Designing an antibody Fv against YqfC

The target was sporulation protein YqfC from Bacillota: MSDRFLENYHGKHVLIEMEGNIKIKGYVEDYNFGEDFDEEYDSICIRVDEIEAISDTEMKNIGEVICIYENEIISIYEI

The starting Fv, with heavy and light chains each numbered sequentially, was: VH: EVQLQQSGPELVKPGASVKMSCKASGYTFTLHTMHWVKQKPGQGLEWIGYISTLDGSTKYNEKFKGKATLTSDKSSSTAYMELSSLTSEDSAVYYCARGHLMVYWGQGTLVTVSA VL: DIVMTQSPATLSVTPGDRVSLSCRASQSIQFMLHWYRQKSHESPRLLIKYASQLASGIPSRFSGSGSGSDFTLSINSVEPEDVGVYYCQNSGGYPRTFGSGTKLEIK

All structures and outcomes here came from a model, and remain predictions that no measurement has checked.

Trial 1. Heavy Thr30 to Trp ranked far worse than the starting design, which remained the reference. The threonine's backbone had hydrogen-bonded to the target's His10. With tryptophan, the model could not place the antibody reliably, and the loss of a backbone bond hardly explained why.

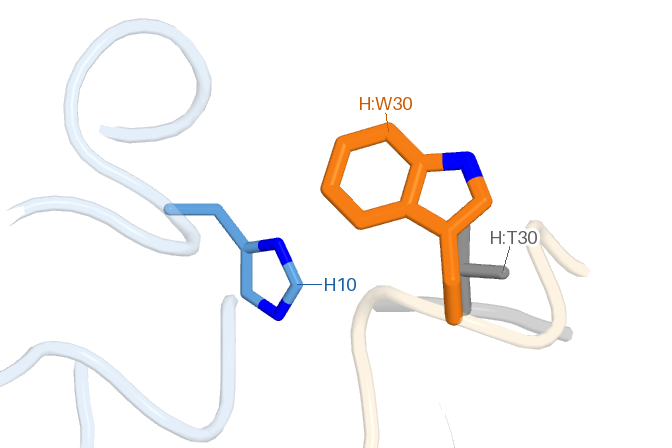
Heavy Thr30 to Trp, overlaid on the earlier pose, with the old side chain gray, the new one orange and target His10 blue. Each close-up shows one of several predicted models, with close polar atoms joined by dashes; only those that persist from model to model count as bonds in the text.

Trial 2. Heavy Thr33 to Ile with light Gly92 to Ser made binding much less likely, by the model, and left no dependable pose. Thr33 had packed against target Glu29 and bonded to Asp30 through both backbone and side chain, while Gly92 only grazed the target. Isoleucine has no hydroxyl to offer a carboxylate, making it the likelier, though unproven, cause.

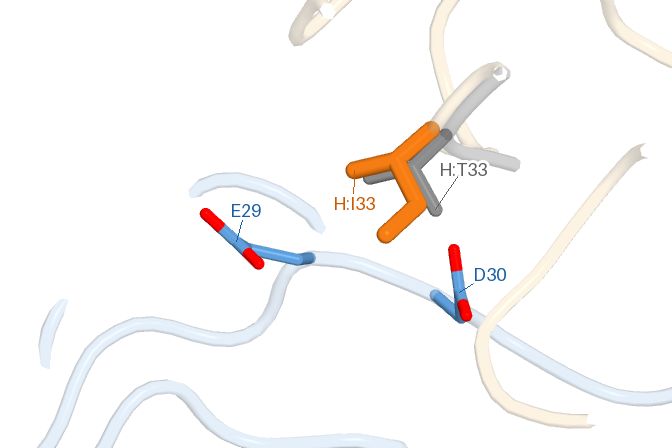
Heavy Thr33 to Ile, overlaid on the earlier pose, with target Glu29 and Asp30.

Trial 3. Heavy Gly99 to Tyr plus heavy Tyr104 to Phe was computed to be strongly unfavorable, again without a trustworthy pose. Gly99 had lain just within reach of target Asp30, and Tyr104 against Phe37. Phenylalanine preserves the ring, so crowding by the new tyrosine seemed more plausible.

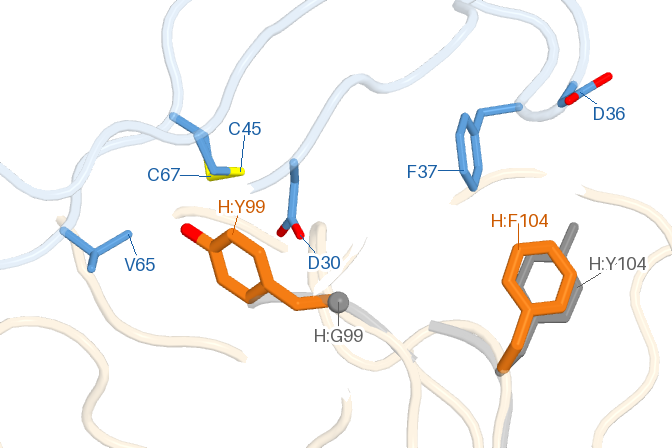
Heavy Gly99 to Tyr and Tyr104 to Phe, overlaid on the earlier pose, with target Asp30, Asp36, Phe37, Cys45, Val65 and Cys67.

Trial 4. Heavy Gly99 to Ile and light Tyr50 to Asp left the ranking about level, and the reference stayed. Neither new residue held a steady contact, so the tyrosine's packing and hydrogen bond with target Cys67 disappeared. Heavy Val2 and Tyr27 reached target Phe37, perhaps compensating. Position 99 evidently could accept more than glycine.

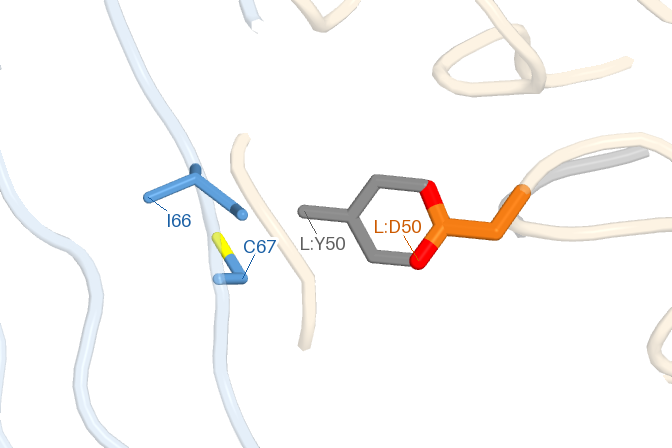
Light Tyr50 to Asp, with target Ile66 and Cys67.

Trial 5. With heavy Leu54 to Tyr and light Gly93 to Thr, predicted affinity increased, and this became the reference. Leucine had packed on target His10; the broader tyrosine also covered Gly11, where the absence of a side chain lets a ring lie close. Thr93 made no lasting contact, while light Met32 gained target Ile62. The ring was the likelier contributor, although the substitutions came together.

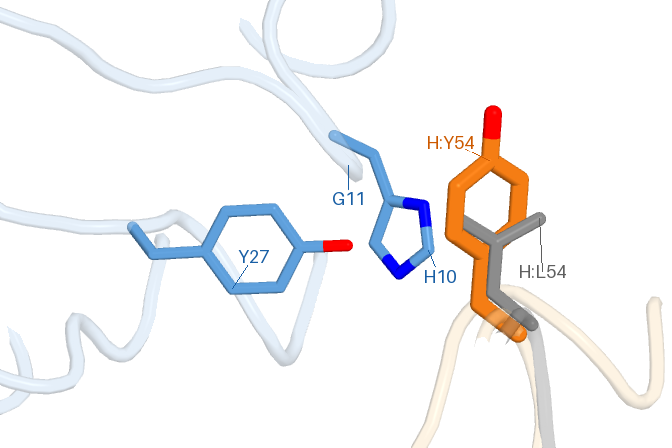
Heavy Leu54 to Tyr, with target His10, Gly11 and Tyr27.

Trial 6. Heavy Tyr54 to Met sharply decreased predicted affinity and was dropped. Methionine kept target His10 but missed Gly11. Heavy Asp55 also lost its bond to target Tyr27, and light Met32 left target Ile62. A flexible chain apparently could not replace the flat ring.

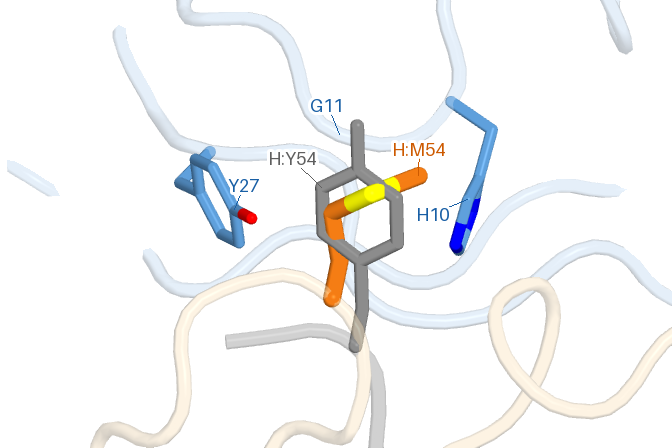
Heavy Tyr54 to Met, with target His10, Gly11 and Tyr27.

Trial 7. Heavy Asp55 to Gln together with heavy Arg98 to Lys ranked worse. Glutamine kept the hydrogen bond to target Tyr27 and added packing, but lysine lost arginine's marginal contact with target Phe37. Heavy Tyr104 also left Phe37, and light Met32 left target Ile62. This loosened packing may have been the cost, though neither substitution was tested alone.

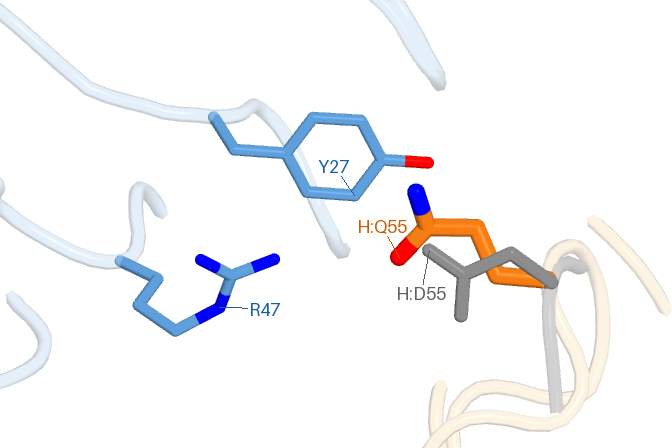
Heavy Asp55 to Gln, with target Tyr27 and Arg47.

Trial 8. Light Tyr94 to Phe was computed to be favorable and was carried forward. Tyrosine had packed on target Glu64. Phenylalanine kept that contact, added Val65 and bonded to Glu64 through its own backbone. Removing the hydroxyl probably let the ring settle against the nonpolar valine.

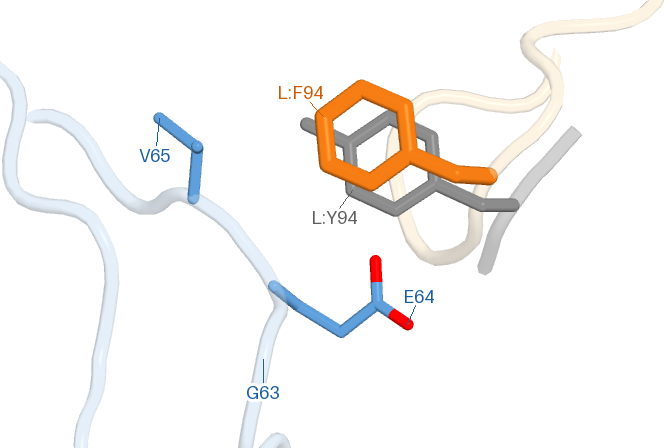
Light Tyr94 to Phe, with target Gly63, Glu64 and Val65.

Trial 9. Heavy Leu101 to Ile and light Thr93 to Ser made little difference to the ranking, so neither was kept. Isoleucine packed on target Cys67 as leucine had, and serine, like threonine, merely brushed Glu64. Gains and losses elsewhere seemed to cancel.

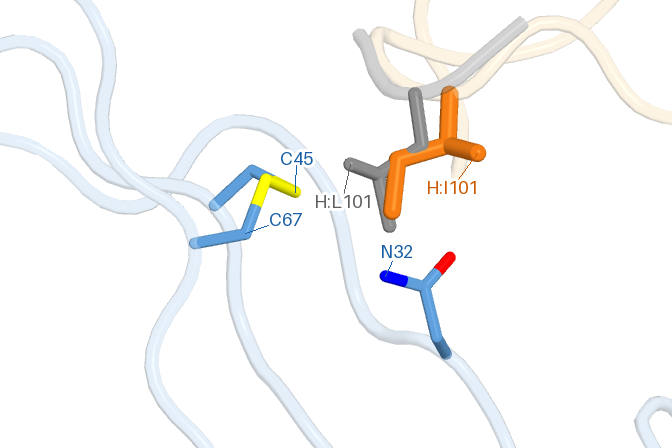
Heavy Leu101 to Ile, with target Asn32, Cys45 and Cys67.

Trial 10. Heavy Thr30 to Tyr with light Phe31 to Gly was expected neither to help nor to hurt. Tyrosine preserved the backbone bond to target His10, while glycine gave up packing on Ile66. Bulk alone therefore seemed a poor explanation for the earlier tryptophan result.

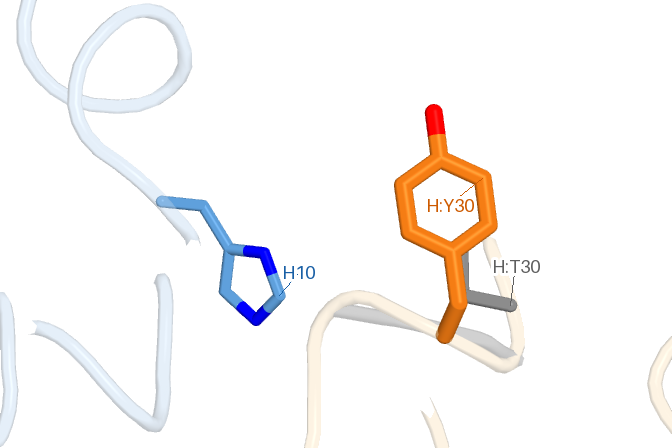
Heavy Thr30 to Tyr, with target His10.

Trial 11. Predicted affinity held steady after heavy Tyr104 to Leu and light Met32 to Phe. Leucine lost the packing on target Phe37 and the hydrogen bond to Asp36's backbone. Phenylalanine extended methionine's contact with target Ile66 to Ile62 and Gly63, possibly offsetting that loss.

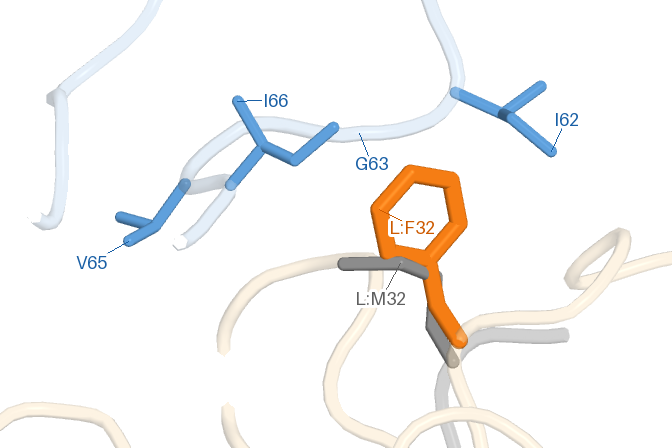
Light Met32 to Phe, with target Ile62, Gly63, Val65 and Ile66.

Trial 12. Heavy Leu101 to Met and light Gly92 to Asn ranked alongside the reference without replacing it. Methionine still covered target Cys67. Asparagine bonded to the backbones of target Gly63 and Glu64, where glycine had made scant contact, yet the pair gained nothing overall. This tolerance at light 92 pointed further toward heavy Ile33 as the problem in trial 2.

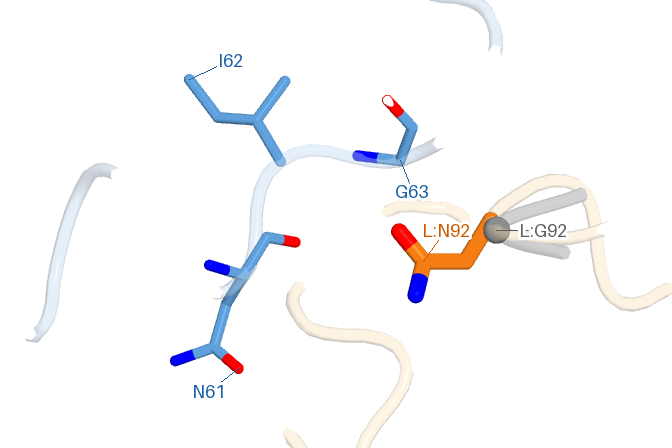
Light Gly92 to Asn, with target Asn61, Ile62 and Gly63.

Trial 13. Heavy Tyr54 to His plus heavy Val103 to Ala was computed to be neutral. Histidine covered both target His10 and Gly11, and alanine still reached Phe37. Set beside leucine and methionine, this suggested that a flat ring mattered at position 54, whether tyrosine's or not.

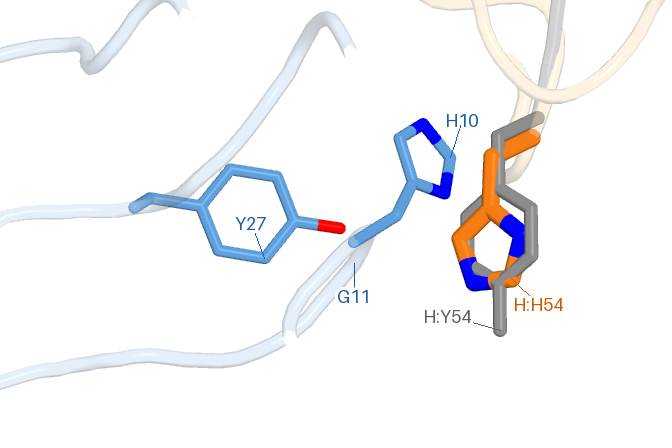
Heavy Tyr54 to His, with target His10, Gly11 and Tyr27.

Trial 14. Heavy His32 to Ala and light Gln30 to Asn ranked better, giving a new reference. Histidine had bonded to target Tyr31's backbone and packed on Asn32. Alanine gave up these contacts, and heavy Arg98 bonded to both residues, perhaps using the vacated space. Light Asn30 turned glutamine's glancing contacts into a bond to target Glu58's backbone and packing on Asn61. Either substitution could have driven the gain, which came despite heavy Asp55 losing its bond to target Tyr27.

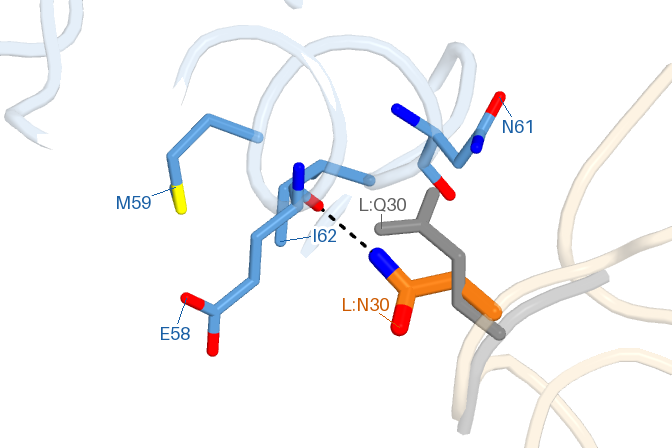
Light Gln30 to Asn, with target Glu58, Met59, Asn61 and Ile62.

Trial 15. Light Thr93 to Asp left predicted affinity essentially unchanged. It put a negative charge near target Glu64, and light Gly92 lost its backbone bond to that residue. Any repulsion seemed mild, perhaps because position 93 had hardly engaged the target.

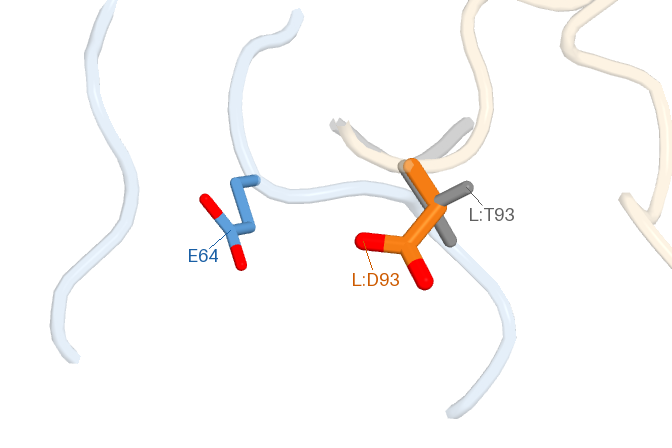
Light Thr93 to Asp, with target Glu64.

Trial 16. By the model, heavy Leu31 to His with light Arg96 to Tyr was about as likely to bind as the reference. Histidine reproduced leucine's packing on target Glu7, His10 and Tyr31, along with its backbone bonds. Light Arg96 had already lost its original salt bridge to target Glu64, and tyrosine likewise only skimmed Val65.

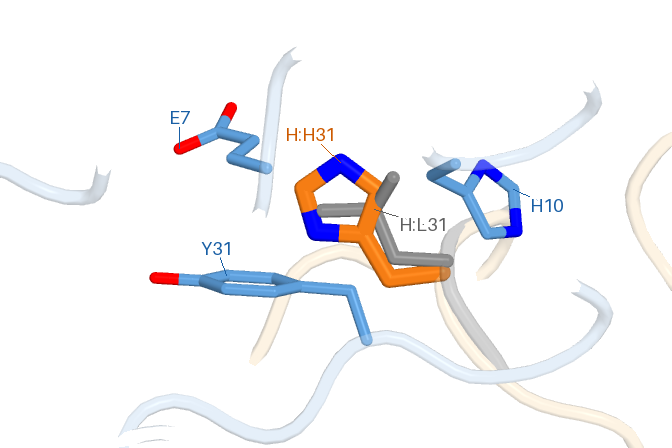
Heavy Leu31 to His, with target Glu7, His10 and Tyr31.

Trial 17. Heavy Tyr104 to Phe ranked about the same and was not adopted. The ring stayed on target Phe37, and losing the bond to Asp36's backbone cost nothing evident. That made heavy Tyr99 the stronger suspect in trial 3.

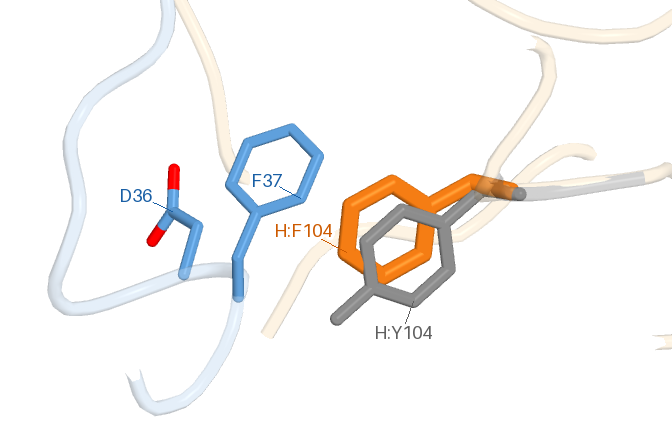
Heavy Tyr104 to Phe, with target Asp36 and Phe37.

The best design came from trial 14 and ranked far above the start, with a confidently predicted interface. It carried heavy Ala32 and Tyr54, and light Asn30, Thr93 and Phe94: VH: EVQLQQSGPELVKPGASVKMSCKASGYTFTLATMHWVKQKPGQGLEWIGYISTYDGSTKYNEKFKGKATLTSDKSSSTAYMELSSLTSEDSAVYYCARGHLMVYWGQGTLVTVSA VL: DIVMTQSPATLSVTPGDRVSLSCRASQSINFMLHWYRQKSHESPRLLIKYASQLASGIPSRFSGSGSGSDFTLSINSVEPEDVGVYYCQNSGTFPRTFGSGTKLEIK

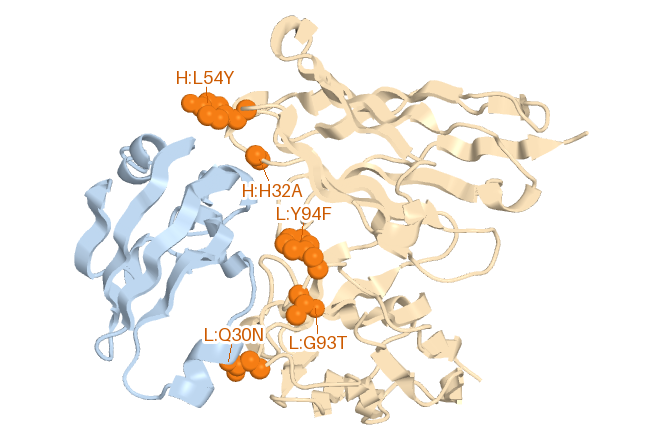
The final complex, with the target pale blue, the binder pale orange and the substituted side chains as orange spheres.

The predictions favored a flat ring at heavy 54 over target His10 and Gly11, and phenylalanine at light 94 against target Glu64 and Val65. Polar heavy residues carried the center: Thr33, Tyr50 and His100 bonded to target Glu29 or Asp30, and Arg98 to Tyr31 and Asn32. Heavy Ala32 and light Asn30 were favored as a pair. Around them, heavy 30 and 31 supplied backbone bonds to target His10, and light Lys49 paired with target Glu39. Nonpolar packing on target Phe37 and Cys67 accepted several side chains at heavy 101, 103 and 104.

The predictions argued against tryptophan at heavy 30, methionine at heavy 54, and heavy Gln55 combined with Lys98. Less certainly, they disfavored isoleucine at heavy 33 and tyrosine at heavy 99. Extra hydrogen bonds did not by themselves secure a better ranking.